User: The target is a DUF1330 domain-containing protein from Alphaproteobacteria, and the binder is a nanobody.

Target sequence: MVVYVVGQARVNEADGFKKYSETVAGLAEKFGGKLIAAGSSEKKVVIEGEQFADGKVVIFQYPSMEAYQEYVASAKYQEGKAHRINSGSLDVCVIPSVD

Starting nanobody: QVQLQESGGGLVQAGGSLRLSCAASGNTFGLRFAGWYRQAPGKERELVASILAEGFTDYADSVKGRFTISRDNAKNTVYLQMNSLKPEDTAVYYCAAGRGDGPFLDLSDEDAYDYWGQGTQVTVSS

Modelled complex:
Amino acid sequence: MVVYVVGQARVNEADGFKKYSETVAGLAEKFGGKLIAAGSSEKKVVIEGEQFADGKVVIFQYPSMEAYQEYVASAKYQEGKAHRINSGSLDVCVIPSVD
Amino acid sequence: QVQLQESGGGLVQAGGSLRLSCAASGNTFGLRFAGWYRQAPGKERELVASILAEGFTDYADSVKGRFTISRDNAKNTVYLQMNSLKPEDTAVYYCAAGRGDGPFLDLSDEDAYDYWGQGTQVTVSS
Repeated sequence: MVVYVVGQARVNEADGFKKYSETVAGLAEKFGGKLIAAGSSEKKVVIEGEQFADGKVVIFQYPSMEAYQEYVASAKYQEGKAHRINSGSLDVCVIPSVD
Repeated sequence: QVQLQESGGGLVQAGGSLRLSCAASGNTFGLRFAGWYRQAPGKERELVASILAEGFTDYADSVKGRFTISRDNAKNTVYLQMNSLKPEDTAVYYCAAGRGDGPFLDLSDEDAYDYWGQGTQVTVSS
């Protein structure tokens, strides 16, 4: 079952998120992850509410929950996460496809 | 080390077209996003277009519908096709590239990019 991964990042220190980005470069693809949508703060249009006001939102598709779980559990992902943990926040949830 | 070399600039009449190329050489492993910037005399350098490894593109409002960014991964080359050129498109055009996955990076922030070309002049005459 295809799943969608929704993430919102708020960056306080650009260097940590840059290093995270470098560490995990191309890693999602190895687990079947595919970028579906991305909204920088300049391109994202907030219609209602405040929780999306200042973050950058991305949506990835993975072929299954298990594939995404393997990605997150990978050593390379965990190394990347360590670079960003003190440089901002990343809120992530996974939702199933309706199909 | 990565080196970026622009080519394809020149003089063109308004309404004309140019295609800029940006070839990357050296250790290109991990270069996953690129952008074209331009700087007109007396103005700040501005992002014109950006492209992610996943194929997502973004454009400045002033060039949407006229410019197209693309890439050829086999050649480590990024292109900017510029159609319907206007005198206000006159500028030095710079390519830039960066390591890492770009979705969480602000590609309008010049500090996101790790490497820059030397620039190529585009002049659009009326």

How does this design sit?

Advisor: All structures and binding effects here come from computation, not experiment. Numbering is sequential along each chain, without an antibody scheme.

CDR3 lies across a target helix and the neighbouring strands. Its Phe104 rests against target Ala9, Val58 and Leu90, while Arg99, Asp101, Leu105 and Asp114 engage the helix around target Lys18 and Ser21. In CDR2, Phe56 covers target Leu35 to Ala37. Binder Arg32 and Asp58 form salt bridges with target Glu29 and Lys43, respectively. Each step is compared with the reference, the best design so far.

User: What does F104G do, removing the ring that meets target Ala9, Val58 and Leu90?

Advisor: The design ranks far worse, with no reliable placement on the target. Glycine probably leaves that hydrophobic patch unfilled and loosens the loop.

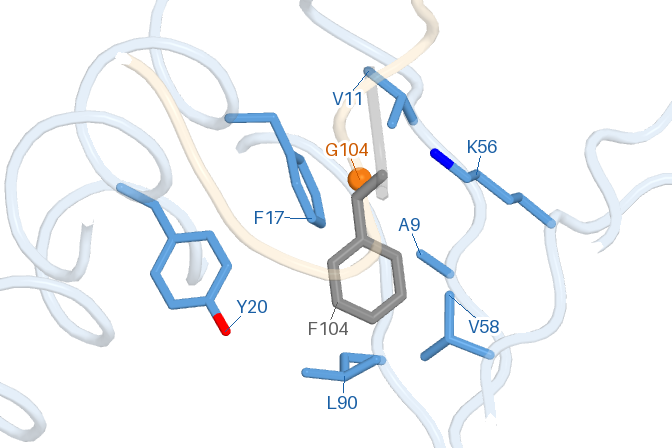
F104G near target Ala9, Val58 and Leu90, with the old side chain gray, the new one orange and target residues blue. Here and below, any dashes link polar atoms that lie close in one sampled model; the discussion ignores those that don't recur across predictions.

User: And A53P in CDR2? Ala53 makes no lasting contact.

Advisor: The ranking is essentially unchanged, so the reference stays. Proline also stays clear of the target, and the loop seems to tolerate its rigidity.

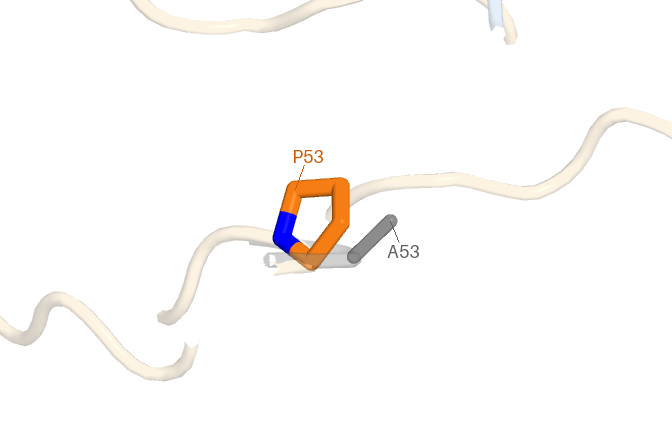
A53P, with no target residue near enough to draw.

User: In CDR1, Phe33 just grazes target Lys18. What about F33I?

Advisor: It ranks about level and is not kept. Isoleucine makes no persistent contact, but such a faint touch apparently matters little here.

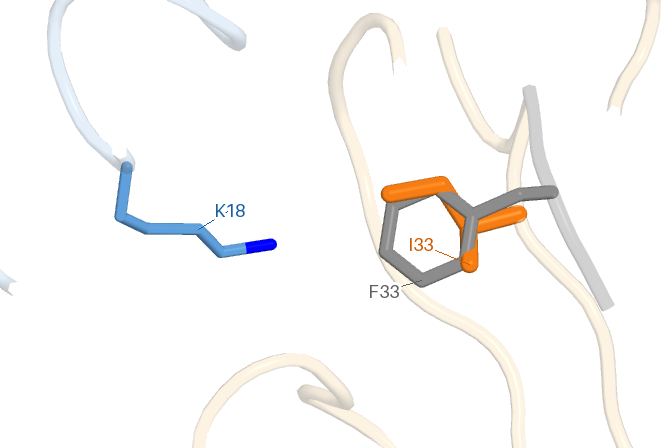
F33I beside target Lys18.

User: What happens with F104L, at the ring facing target Ala9, Val58 and Leu90?

Advisor: The modelled interface improves, making this the new reference. Leucine keeps target Ala9 and Val58, though it misses Leu90, and binder Arg32 slips off target Gly26. The contacts don't explain the gain, but a smaller hydrophobic group may fit more comfortably.

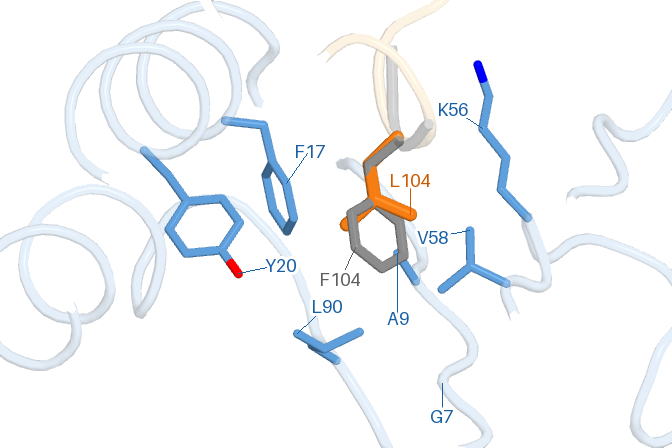
F104L among target Ala9, Phe17, Tyr20, Val58 and Leu90.

User: Ala112 in CDR3 hydrogen-bonds to target Lys18 through its backbone. How does A112L fare?

Advisor: It ranks better and joins F104L in the reference. Leucine trades that bond for side-chain contact with Lys18. Binder Phe33 now also leans on this lysine, and Leu104 reaches target Leu90. Lysine's long hydrocarbon stem likely suits nonpolar neighbours.

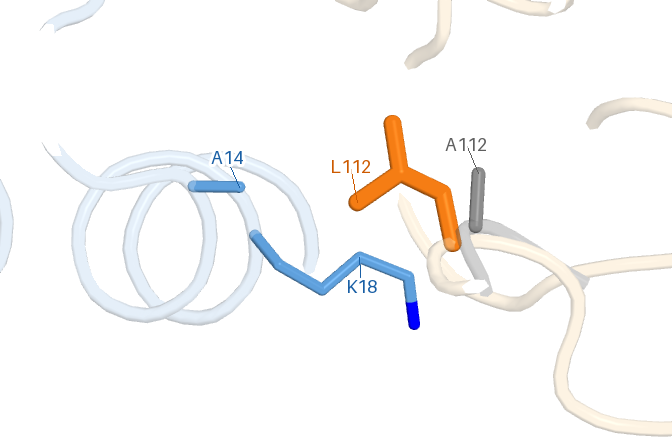
A112L beside target Ala14 and Lys18.

User: What about L52S in CDR2, where Leu52 only brushes target Leu35?

Advisor: The modelled interface deteriorates sharply. Serine holds no contact, and binder Leu104 loses target Leu90. The drop is large for so light a contact, so Leu52 may support the surrounding loops.

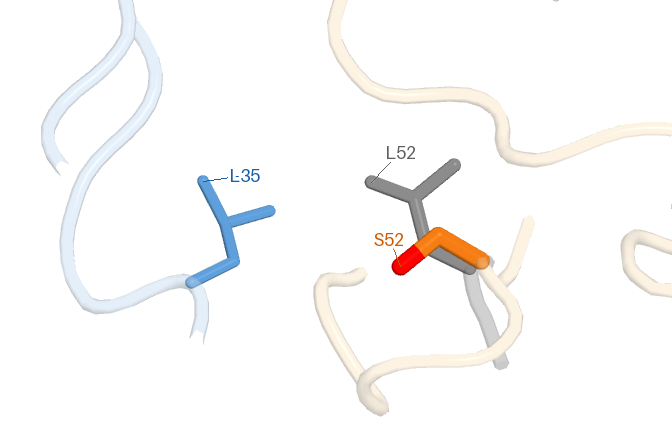
L52S near target Leu35.

User: The backbone of Arg99 in CDR3 bonds to target Lys18. What does R99V do?

Advisor: That ranks much worse. Valine touches target Glu22, but the bond is gone, and binder Phe33 and Leu105 both lose Lys18. A branched residue may distort the loop, and it lacks arginine's positive charge near Glu22.

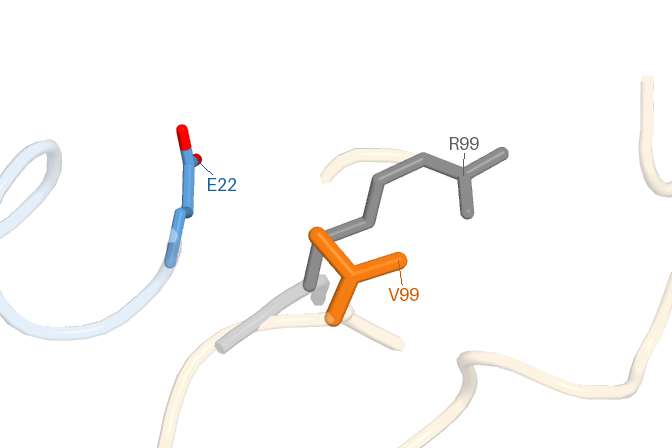
R99V next to target Glu22.

User: Leu105 in CDR3 lies against target Phe17, Lys18 and Ser21, with a backbone bond to Lys56. And L105E?

Advisor: A large deterioration of the modelled interface follows. Glutamate keeps Phe17 and hydrogen-bonds to Ser21, but loses Lys18 and the Lys56 bond. Binder Phe33 and Leu112 also leave Lys18. One polar bond probably cannot repay putting a charge into this hydrophobic cluster.

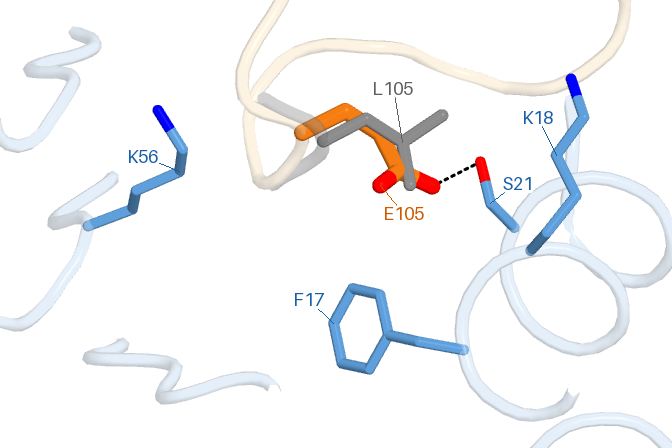
L105E with target Phe17, Lys18, Ser21 and Lys56.

User: How about D109Y? Asp109, in CDR3, only skims target Ala14.

Advisor: It ranks far worse, and the prediction finds no convincing arrangement of the complex. The original contact doesn't explain this; perhaps aspartate helps shape CDR3, or tyrosine is too bulky.

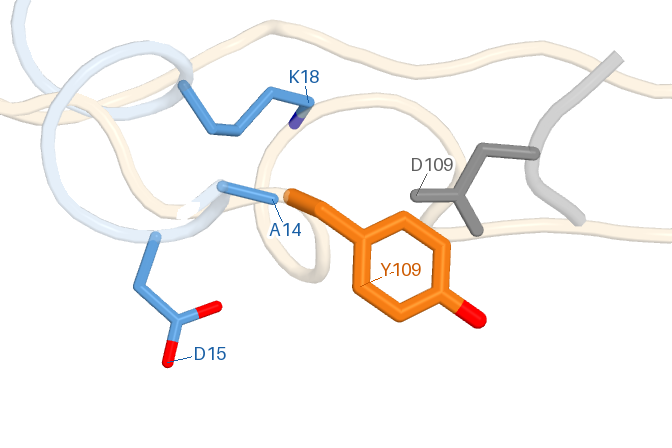
D109Y laid onto the earlier design's pose, near target Ala14, Asp15 and Lys18.

User: In the current reference, Asp58 of CDR2 lightly touches target Ser40. What comes of D58S?

Advisor: The ranking is much worse, and the nanobody's position becomes uncertain. Asp58 pairs with target Lys43 in the starting design, so its charge may matter more than the present contact suggests.

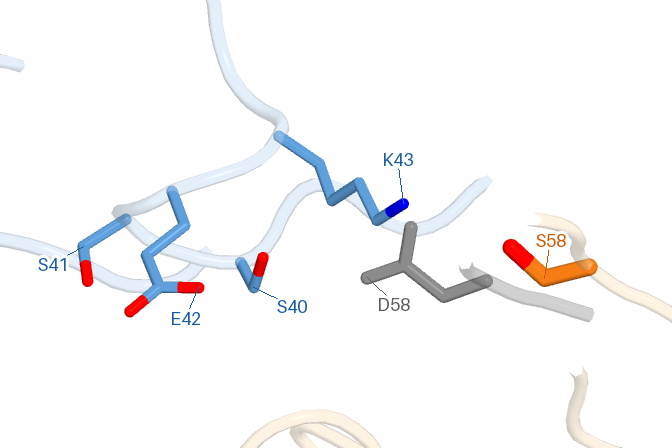
D58S near target Ser40, Glu42 and Lys43.

User: Arg32 in CDR1 contacts target Ala25 and forms a salt bridge with Glu29. What about R32M?

Advisor: This one ranks worse. Methionine retains Ala25 but cannot pair with Glu29, the likely cost. A new backbone bond from binder Thr57 to target Lys43 does not make up for it.

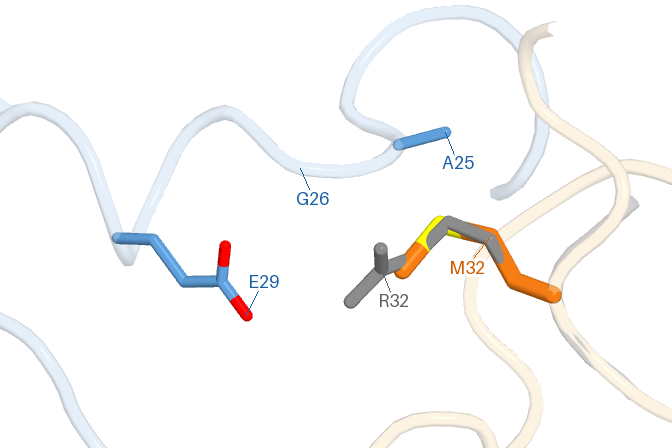
R32M beside target Ala25, Gly26 and Glu29.

User: Pro103 in CDR3 rests on target Leu35. How does P103W turn out?

Advisor: The modelled interface improves, and the reference now carries F104L, A112L and P103W. Tryptophan keeps Leu35, reaches target Val58 and Phe60, and makes a backbone bond to Lys56. Its broad ring plausibly fills hydrophobic space on the strands that proline cannot reach.

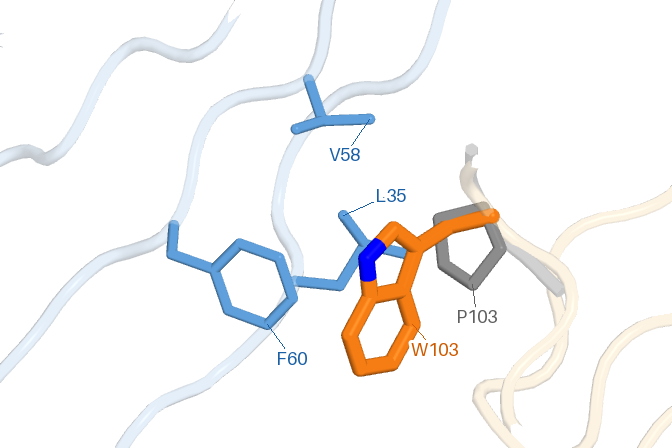
P103W against target Leu35, Val58 and Phe60.

User: And L112Y, where leucine sits against target Lys18?

Advisor: The design ranks worse. Tyrosine keeps Lys18 and adds target Ala14, but binder Phe33 loses Lys18, Leu104 loses target Ala9, and Asp101 loses a bond to target Ser21. The ring may push the loop out of position, leaving leucine a better size than either alanine or tyrosine.

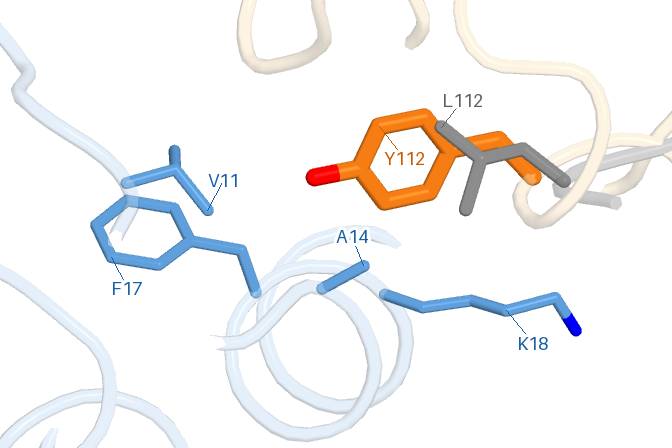
L112Y near target Val11, Ala14, Phe17 and Lys18.

User: Gly102 in CDR3 has only a marginal contact with target Lys56. What does G102E do?

Advisor: The modelled interface deteriorates greatly. Glutamate hydrogen-bonds to target Ser21, but binder Arg99 loses target Lys18 and Glu22, and Phe33 loses Lys18. This turn probably needs glycine's small size or flexibility.

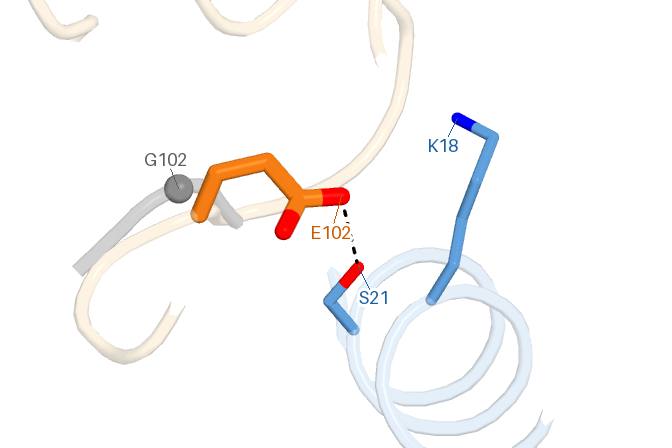
G102E beside target Lys18 and Ser21.

User: Phe33 now leans on target Lys18. What happens with F33E?

Advisor: It ranks far worse. Glutamate forms no lasting contact with the lysine, binder Arg99 loses its bond there, and Phe56 loses target Ala37. Isoleucine was tolerated in an earlier background, so the position likely needs hydrophobic character more than a ring.

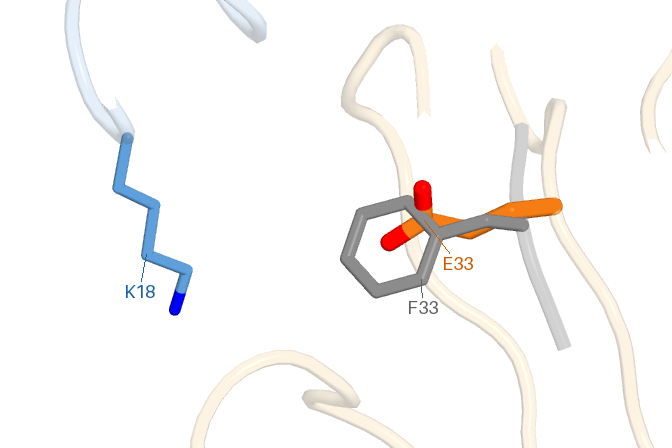
F33E near target Lys18.

User: What about D111R? Asp111 is in CDR3 but has no regular partner on the target.

Advisor: The ranking hardly moves, and the reference stands. Arginine finds no partner either, which suggests the position faces solvent.

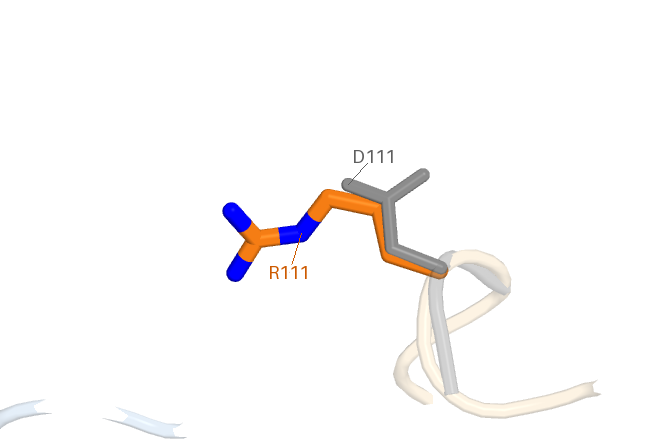
D111R, with no target residue within drawing range.

User: And L105Y, at the leucine that meets target Phe17, Lys18, Ser21 and Lys56?

Advisor: The modelled interface deteriorates, though less than with glutamate. Tyrosine touches Ser21 and bonds to the backbone of Phe17, but loses Lys18 and Lys56. Binder Asp106 gains bonds to target Ser40 and Ser41, while Leu104 leaves target Ala9 and Val58. The larger side chain seems to lever the loop off its hydrophobic seat.

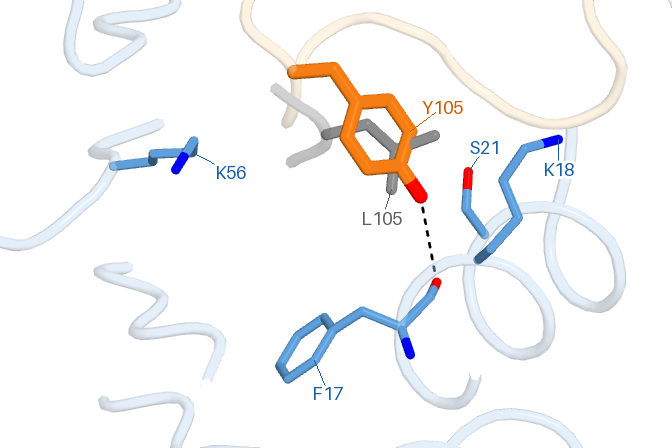
L105Y with target Phe17, Lys18, Ser21 and Lys56.

User: Which design comes out best, and what does this target want?

Advisor: The best combines the mutations F104L, A112L and P103W. It ranks far better than the start, with a confidently predicted interface.

Final nanobody: QVQLQESGGGLVQAGGSLRLSCAASGNTFGLRFAGWYRQAPGKERELVASILAEGFTDYADSVKGRFTISRDNAKNTVYLQMNSLKPEDTAVYYCAAGRGDGWLLDLSDEDLYDYWGQGTQVTVSS

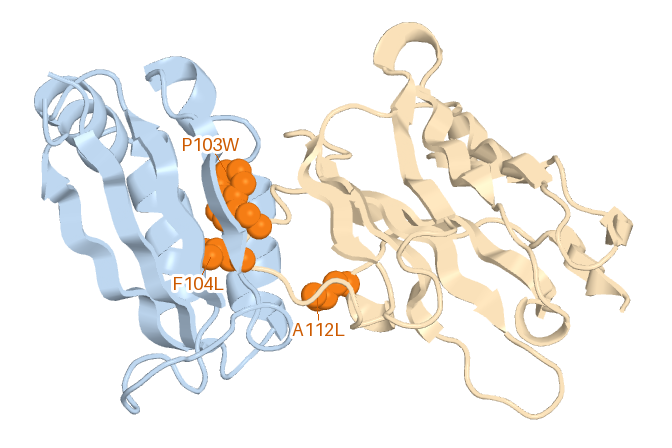
The final complex, with the target pale blue, the binder pale orange and the changed side chains as orange spheres.

The predictions favor a hydrophobic centre in CDR3, with each side chain sized to its place. Binder position 103 suits a large aromatic over target Leu35, Val58 and Phe60. Leucine does best among the residues tried at 104, against target Ala9, Val58 and Leu90, and at 105, against target Phe17, Lys18 and Ser21. Target Lys18 is best flanked by nonpolar groups, binder Leu112 and Phe33, while Arg99 offers it a backbone bond and Asp114 a salt bridge.

Around that centre, they favor keeping binder Arg32 opposite target Glu29 and Asp58 opposite target Lys43. Binder Leu52, Gly102 and Asp109 also appear to matter despite their faint contacts, whereas 53 and 111 tolerate the changes tried. Binder Phe56 on the strands and Asp101 on the helix contribute contacts throughout to the start and final designs, but neither is tested.

The changes to avoid, by these predictions, are stripping the side chain from 104, enlarging 105 or 112 to tyrosine, and putting glutamate at 33, 102 or 105, even with a target lysine nearby.